# Reading the interface of a minibinder for a CRP/FNR regulator

The starting design is a helical minibinder of 82 residues that lays its third helix across a CRP/FNR family transcriptional regulator from Megamonas, with helices 2 and 4 adding contacts. All structures and binding outcomes here are computed predictions, not measurements.

Target sequence: MPCAFAKVMNENIHLEAITYKLATKRLCTVTWAMQQMMFTSFDKRLAEFLLNESNTTNSDEINMTHEQIAKLMGSAREVVTRMLKYFSTEGYVELTRGKVKIINKQALEKL

Starting design: SKEEMEEAIAKVSPEDKRKILSTVSKLQRLFRQLRAAIRAGDRAEVYRVLDEIFNNMAIAAMRMYRAGISPELIMEYPASLP

A model of the two together, with the target as the first chain:
């Protein structure tokens, strides 16, 4: 009787440990991305990129995926995605699939 | 330290303080959701909640950074989260 219960509990503990390790690995990536965003002035670099693209095409809509933006900036896609989410939350841009629309150009210029 | 961060937040503008604290509150809820998903072994929910945490940690960090809080202090703060 105790062995059967111990086995069931151990299997549940093992499953939780695997899920916990996956979550921990992802959180380490978050920490790394935060460091990149703050210590490289990535907010200013991304704002400059978007403004330059807008001026070049004479349009407030940048028809590029986050991966395409990252490649052109020499940056990791995860960092671009999270910074764009920040810009969207602050009302500087609007995000849709494959498109970044500048909503507040002046705010981007002041970064 | 936690005390240094609380002092720094107290000195930022009322608007910046509201934005920072709103994001911190959301993070506290998300970490509770994450622990529940891990306990349940629900991998799909773990991935979903982690993506939300990632976004909101980045938002909180940038709001603190833009409010004038030092990057070094900001990087210490996640270590005190549950």
């Amino acid at each position: 009787m105790p062995c059967a219960f111990a086995k069931v509990m151990n299997e549940n503990i093992h499953l939780e440990a695997i899920t916990y390790k996956l979550a921990t690995k992802r959180l380490c990536t978050v920490t790394w991305a935060m460091q990149q965003m703050m210590f490289t002035s990535f907010d200013k670099r991304l704002a400059e990129f978007l403004l330059n693209e807008s001026n070049t095409t004479n349009s407030d809509e940048i028809n590029m995926t986050h991966e395409q933006i990252a490649k052109l900036m020499g940056s990791a896609r995860e960092v671009v995605t999270r910074m764009l989410k920040y810009f969207s939350t602050e009302g500087y841009v609007e995000l849709t699939r494959g498109k970044v629309k500048i909503i507040n150009k002046q705010a981007l210029e002041k970064l | 330290s936690k005390e240094e961060m609380e002092e720094a937040i107290a000195k930022v503008s009322p608007e910046d303080k509201r934005k920072i604290l709103s994001t911190v509150s959301k993070l506290q809820r998300l970490f509770r959701q994450l622990r529940a998903a891990i306990r349940a072994g629900d991998r799909a929910e773990v991935y979903r909640v982690l993506d939300e945490i990632f976004n909101n940690m980045a938002i909180a960090a940038m709001r603190m950074y833009r409010a004038g809080i030092s990057p070094e202090l900001i990087m210490e703060y996640p270590a005190s989260l549950p």

The binder covers a largely nonpolar stretch from target Thr19 to Phe39 and forms salt bridges with target Asp43, Arg82 and Glu90. Residues belong to the binder unless marked as the target's. Each design is built from, and compared with, the best so far, called the incumbent.

## Design 1

Would you expect valine in place of Arg43 and glutamate in place of Asn55 to loosen the binder's hold?

Result: No, the predicted hold tightens, making this the incumbent. On helix 3, Glu55 trades asparagine's hydrogen bond to target Arg82 for a salt bridge with target Lys85. An acid plausibly suits this basic patch, though the mutation at position 43, on the interface's fringe, may contribute.

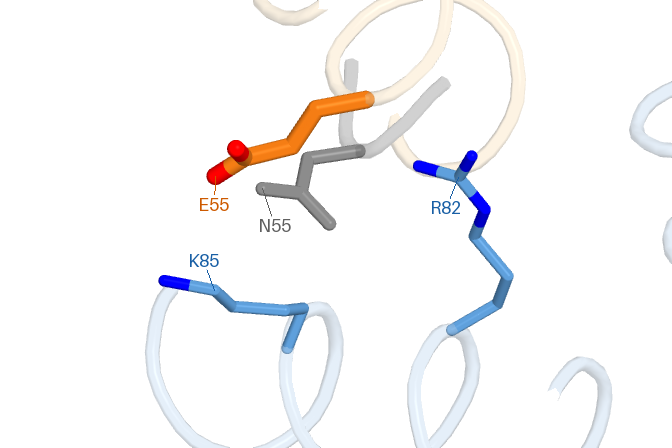
Glutamate (orange) in place of Asn55 (gray), with target Arg82 and Lys85 (blue). Dashes in these pictures mark polar contacts in a single prediction; the description keeps to bonds found in a majority of the models.

## Design 2

Glutamate in place of Tyr47, glycine in place of Phe54 and aspartate in place of Glu55: keep or toss?

Result: Keep; predicted binding improves, and this becomes the incumbent. Asp55 pairs with both target Arg82 and Lys85, while position 47 still meets target Leu22. With the Phe54 ring gone, Leu50 reaches target Arg26 and Leu27, and Met57 reaches target Val30, suggesting that helix 3 settles closer.

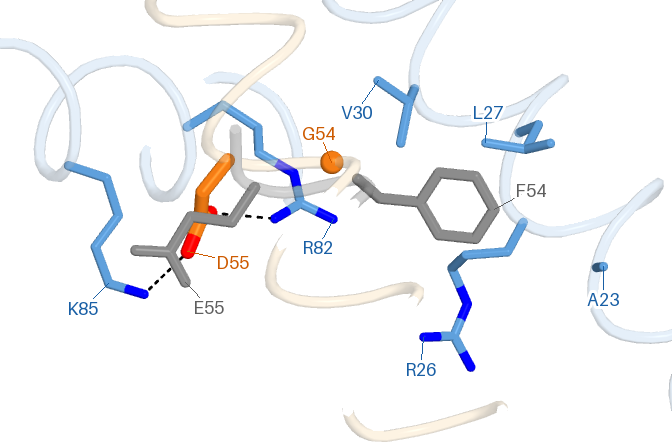
Glycine and aspartate at 54 and 55, with target Val30, Arg82 and Lys85.

## Design 3

Assume leucine in place of Ala61 and lysine in place of Met62. Is binding predicted to drop?

Result: Yes, sharply. No reliable pose emerges. In the incumbent, Ala61 fits against target Met34 and Met38, and Met62 nestles among target Met37, Asp43, Met83 and Tyr86. Crowding the first site or burying a charge in the second could be responsible.

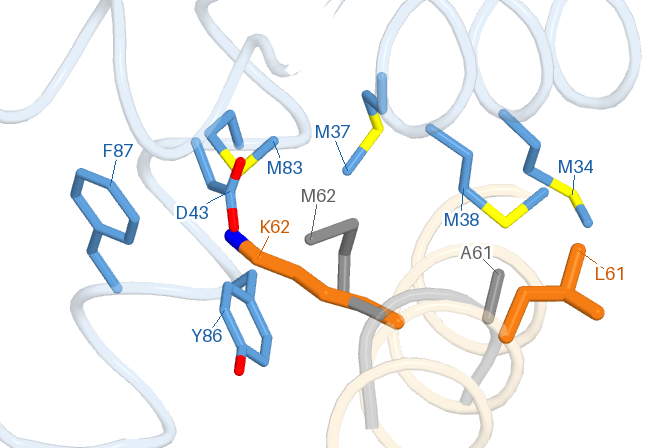
Leu61 and Lys62 overlaid on the incumbent's pose, with target Met34, Met37 and Tyr86.

## Design 4

Do tryptophan in place of Phe31, leucine in place of Met57 and phenylalanine in place of Met75 push affinity up or down?

Result: Down, by prediction. Trp31 still meets target Leu27, but positions 57 and 75 both lose target Met34, and 75 also loses target Met38. A rigid ring on helix 4 may follow this surface less well than flexible methionine.

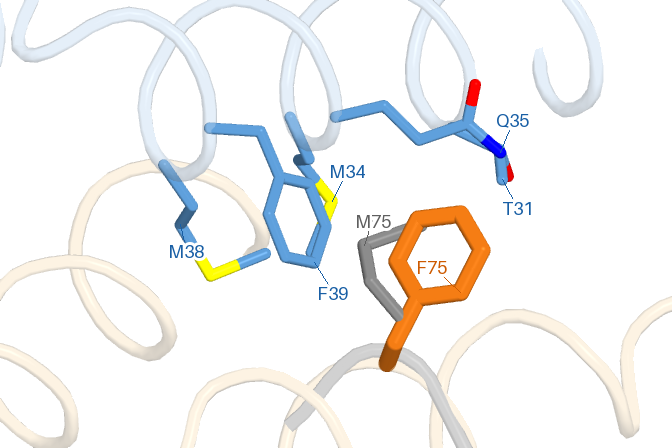
Phenylalanine in place of Met75, with target Thr31, Met34, Gln35 and Met38.

## Design 5

Would you expect asparagine in place of Gly41 and tryptophan in place of Pro78 to loosen the hold?

Result: No, the modelled hold is about the same, and the incumbent stays. Both original residues only graze the target. Asn41, in a loop, now rests on target Leu15, and Trp78 on target Met34, so added contact need not bring a gain.

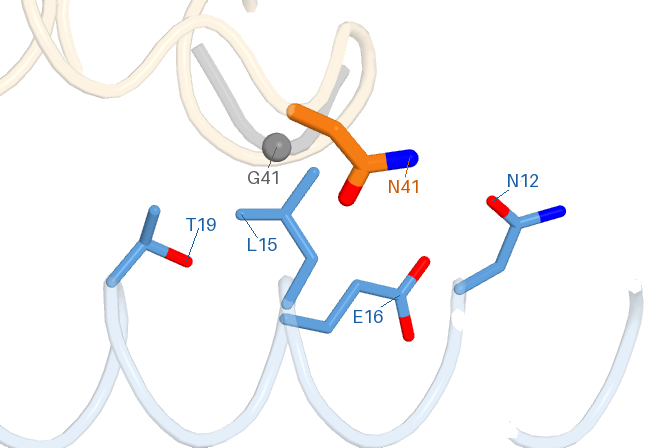
Asparagine in place of Gly41, with target Leu15, Glu16 and Thr19.

## Design 6

Histidine in place of Ile38, glutamine in place of Arg63 and valine in place of Pro71: keep or toss?

Result: Toss; predicted binding worsens. On helix 2, His38 gains hydrogen bonds to target Thr19 and the target Glu16 backbone but leaves target Tyr20. Gln63 reduces the salt bridge with target Glu90 to a hydrogen bond. Either trade may be costly, while Val71 preserves proline's contacts.

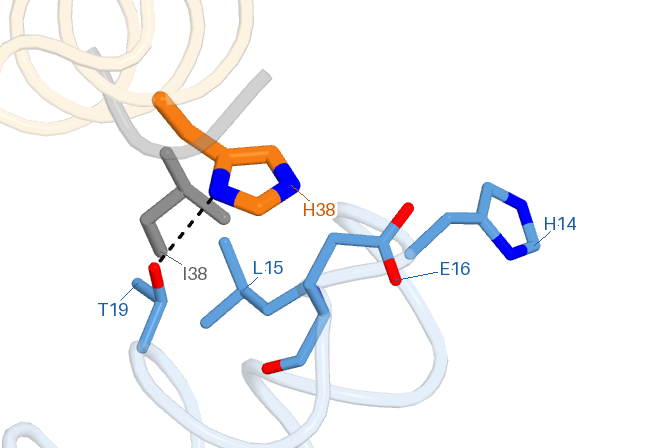
Histidine in place of Ile38, with the incumbent overlaid on the new pose beside target Glu16 and Thr19.

## Design 7

Assume glycine in place of Leu34 and asparagine in place of both Ile38 and Arg63. Is binding predicted to drop?

Result: Yes, steeply. The binder cannot be placed with confidence. The mutations remove side chains that covered target Thr19, Tyr20 and Ala23 and paired with target Glu90. Glycine may also destabilize helix 2.

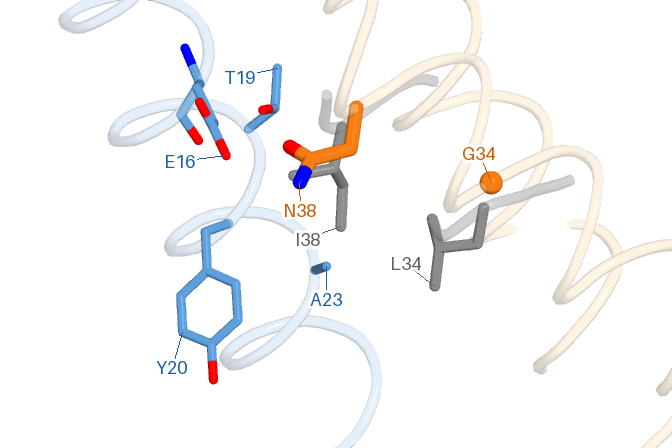
Gly34 and Asn38 overlaid on the incumbent's pose, with target Thr19, Tyr20 and Ala23.

## Design 8

Which way does affinity move with phenylalanine in place of Leu50, arginine in place of Met62 and alanine in place of Arg63?

Result: Far down, as modelled. With the pose uncertain, only the old contacts offer clues. A ring may not fit Leu50's seat among target Leu22, Ala23, Arg26 and Leu27; Arg62 brings charge to a mostly nonpolar site; and Ala63 cannot pair with target Glu90.

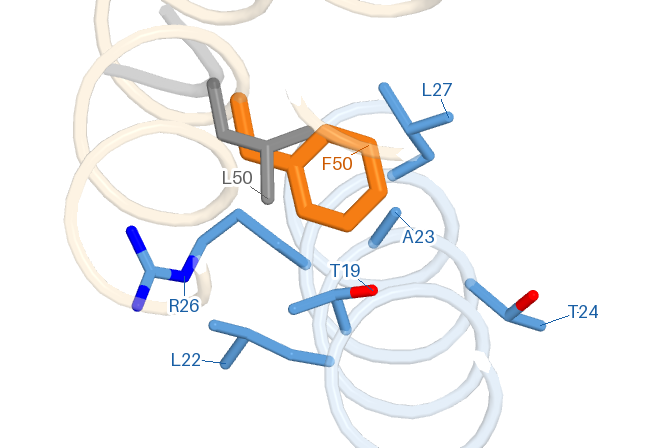
Phe50 overlaid on the incumbent's pose, with target Leu22, Ala23, Arg26 and Leu27.

## Design 9

Would you expect tyrosine in place of both Leu34 and Arg39, with serine in place of Asp42, to loosen the hold?

Result: No, the predicted hold hardly changes. Tyr34 only brushes target Ala23, where leucine rested, and positions 39 and 42 had little contact to lose. Asp51 gains a salt bridge with target Arg26, but the incumbent stays.

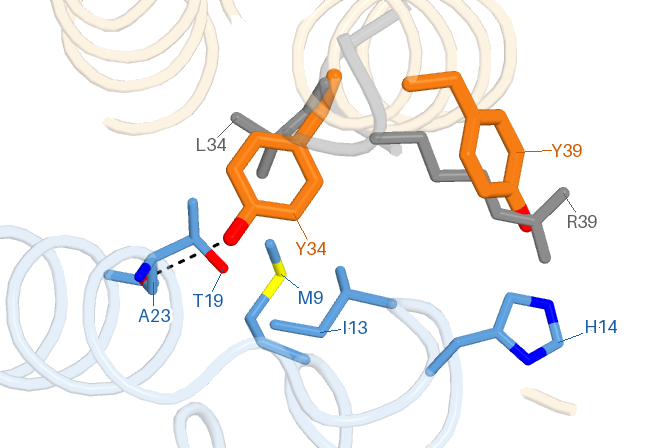
Tyrosines at 34 and 39, with the incumbent overlaid on the new pose beside target Thr19 and Ala23.

## Design 10

Phenylalanine in place of both Leu50 and Tyr65, with tyrosine in place of Gly54: keep or toss?

Result: Toss; computed binding is far worse. Phe50 loses target Leu22 and Ala23, and Phe65 lacks the hydroxyl that bonded to the target Met38 backbone. Tyr54 adds contacts around target Val30, yet its bulk may prop helix 3 out of position.

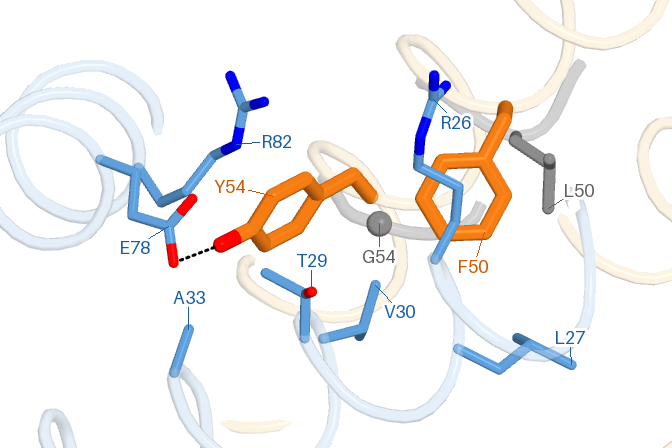
Phenylalanine and tyrosine at 50 and 54, with target Arg26, Val30 and Arg82.

## Design 11

Assume lysine in place of Tyr65 and asparagine in place of Arg66. Is binding predicted to drop?

Result: No, it is predicted to stay about level, so the incumbent remains. Lys65 hydrogen-bonds to the backbone of target Met37, Met38 and Thr40, and Asn66 to target Tyr86. These bonds may offset the lost salt bridge between Arg66 and target Asp43.

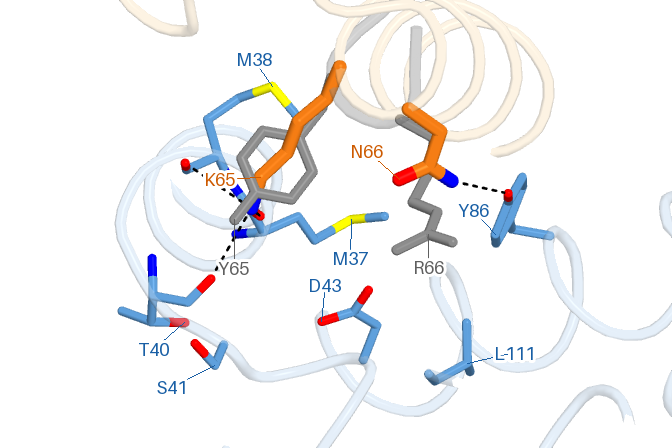
Lysine and asparagine at 65 and 66, with target Met38, Asp43 and Tyr86.

## Design 12

Do isoleucine in place of Leu34, phenylalanine in place of Gly41 and tryptophan in place of Arg66 push affinity up or down?

Result: Down, the prediction says. Ile34 leaves target Ala23, Trp66 holds target Asp43 by only a hydrogen bond, and Tyr65 loses its bond to the target backbone. New packing by Phe41 on target Glu16 and Trp66 on target Leu111 apparently fails to compensate.

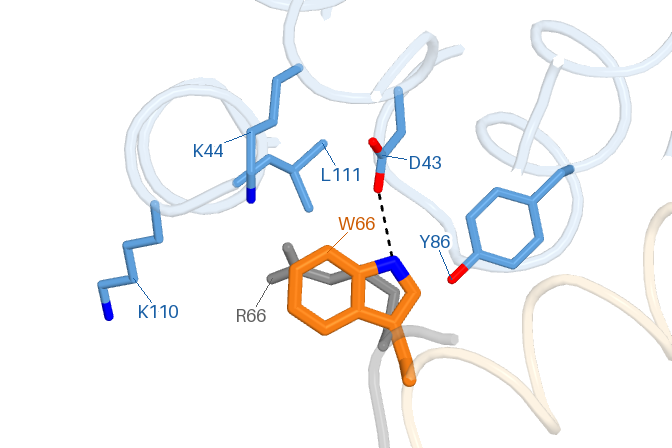
Tryptophan in place of Arg66, with target Asp43 and Leu111.

## Design 13

Would you expect phenylalanine in place of Gly54, leucine in place of Met62 and glutamine in place of Met75 to loosen the hold?

Result: Yes, the predicted hold loosens greatly. The pose shifts, and Phe54 takes target Arg26, Leu27 and Val30 from Leu50 and Met57, again suggesting a wedge. Leu62 also loses target Asp43, and Gln75 loses target Thr31 and Met34, so the cause may be shared.

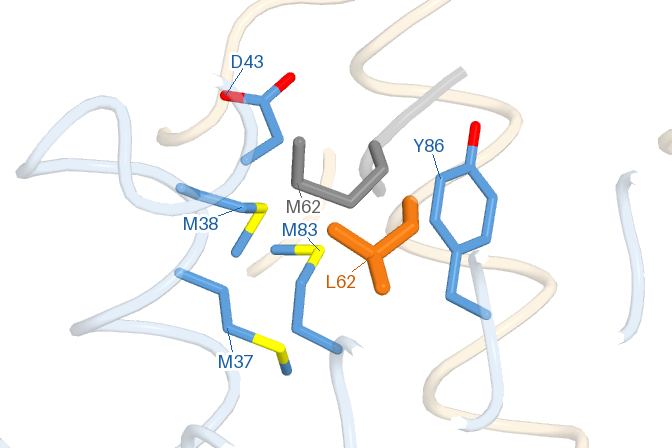
Leucine in place of Met62, with target Met37, Asp43, Met83 and Tyr86.

## Design 14

Valine in place of Met57, tyrosine in place of Arg66 and methionine in place of Pro78: keep or toss?

Result: Either; predicted binding is much the same, and the incumbent stays. Val57 still covers target Val30 and Met34, Met78 leans on that same methionine, and Tyr66 hydrogen-bonds to target Asp43. Preserved nonpolar cover may explain the tolerance.

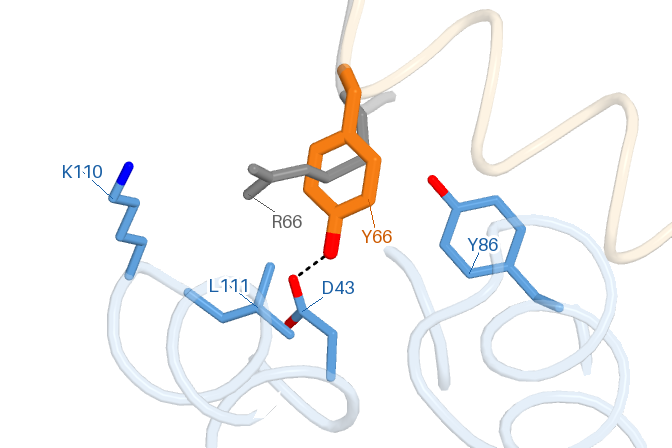
Tyrosine in place of Arg66, with target Asp43 and Tyr86.

## Design 15

Assume aspartate in place of Gly41, arginine in place of Val43 and proline in place of Ala58. Is binding predicted to drop?

Result: No, it is predicted to stay roughly level, leaving the incumbent in place. Asp41 and Arg43 only skim the target. Proline usually strains a helix, but Pro58 adds contacts with target Val30 and Met34, perhaps balancing that cost.

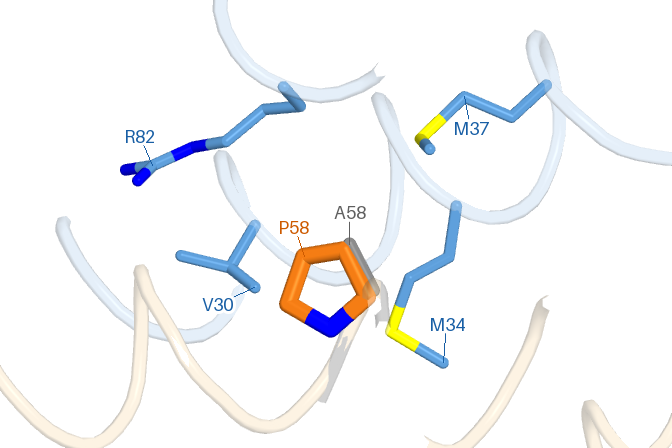
Proline in place of Ala58, with target Val30, Met34, Met37 and Arg82.

## Design 16

In your view, do leucine in place of Met57 and lysine in place of Tyr65 push affinity up or down?

Result: Neither, it seems from the prediction, so neither mutation is kept. Leu57 retains target Val30 and Met34, while Lys65 bonds to the backbone around target Met38. Each appears to do its predecessor's job.

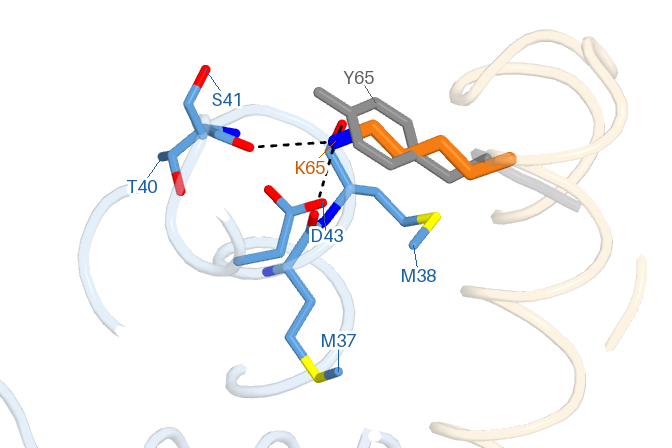
Lysine in place of Tyr65, with target Met37, Met38 and Thr40.

## Design 17

Would you expect glutamine in place of Asp55, methionine in place of Tyr65 and valine in place of Arg66 to loosen the hold?

Result: Yes, the modelled hold is far looser. No dependable pose is found. The new side chains cannot remake the salt bridges to target Arg82, Lys85 and Asp43 or the hydrogen bond to target Met38, probably leaving helix 3 short of polar anchors.

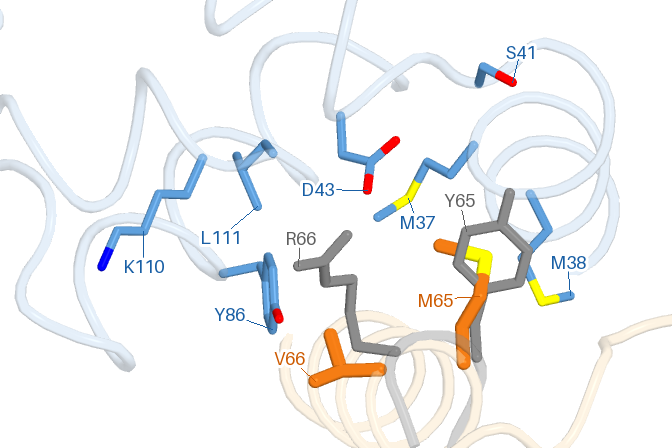
Met65 and Val66 overlaid on the incumbent's pose, with target Met38 and Asp43.

## Design 18

Arginine in place of Asp51, alanine in place of Met57 and glutamine in place of Ile59: keep or toss?

Result: Toss; predicted binding worsens greatly. The binder's placement is uncertain. Arg51 could repel target Arg82, aspartate's former partner. Ala57 offers less cover for target Val30 and Met34, and Gln59 is polar where isoleucine lay against target Tyr86 and Thr89.

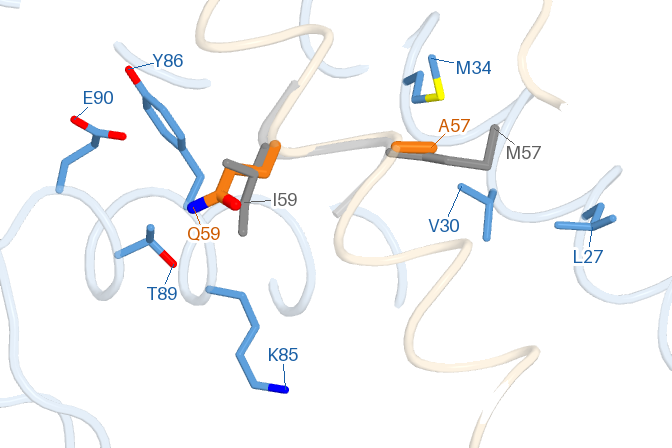
Ala57 and Gln59 overlaid on the incumbent's pose, with target Val30, Met34, Tyr86 and Thr89.

## Design 19

Assume asparagine in place of Gly41, valine in place of Ala58 and leucine in place of Pro78. Is binding predicted to drop?

Result: No, it is predicted to rise, and this becomes the incumbent. Val58 keeps alanine's partners, target Met37 and Arg82, while Leu78 settles on target Met34 and Asn41 on target Glu16. Fuller nonpolar packing may help, although Met62 loses target Met37 and no mutation is tested alone.

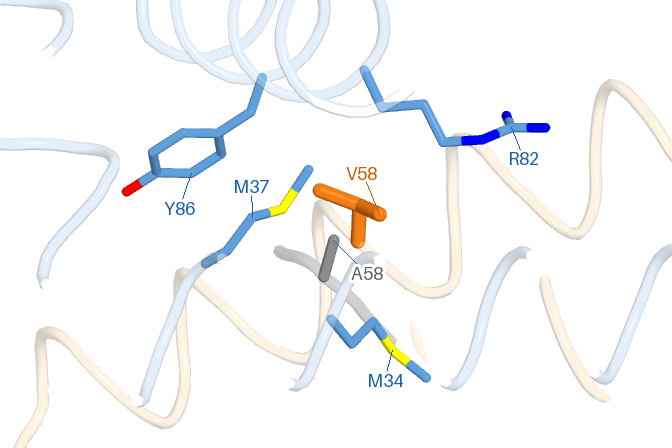
Valine in place of Ala58, with target Met37 and Arg82.

## The best design and what the target wants

Design 19 is the best overall, with far better predicted binding than the start. It carries Asn41, Val43, Glu47, Gly54, Asp55, Val58 and Leu78.

Final sequence: SKEEMEEAIAKVSPEDKRKILSTVSKLQRLFRQLRAAIRANDVAEVERVLDEIGDNMVIAAMRMYRAGISPELIMEYLASLP

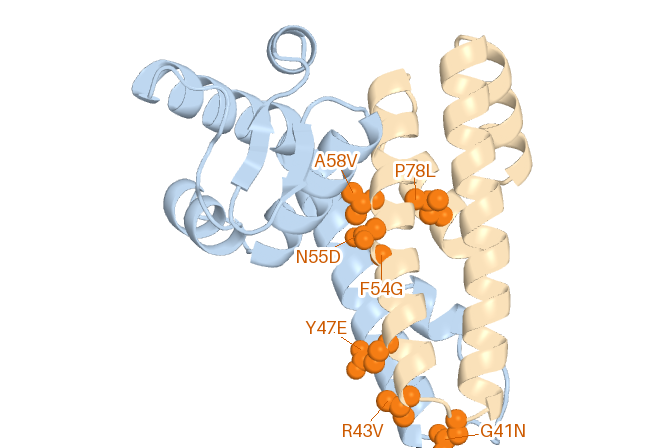
The final complex, with the target pale blue, the binder pale orange and side chains that differ from the start as orange spheres.

Because the mutations come in groups, lessons about single positions are inferences. Helix 3 carries most of the interface. There the predictions favor leucine at 50, glycine at 54, nonpolar side chains at 57 to 59, alanine at 61 and methionine at 62. They also favor acids at 51 and 55 facing the basic patch of target Arg82 and Lys85, arginine at 63 facing target Glu90, and a hydrogen-bond donor at 65. On the flanks, Ile38, Met75 and Leu78 extend the nonpolar cover, while positions 39, 41, 42 and 66 tolerate some variety.

The predictions argue against aromatic rings at 50, 54 or 75, positive charge at 51 or 62, polar residues at 38 or 59, and giving up the salt bridges at 55 and 63.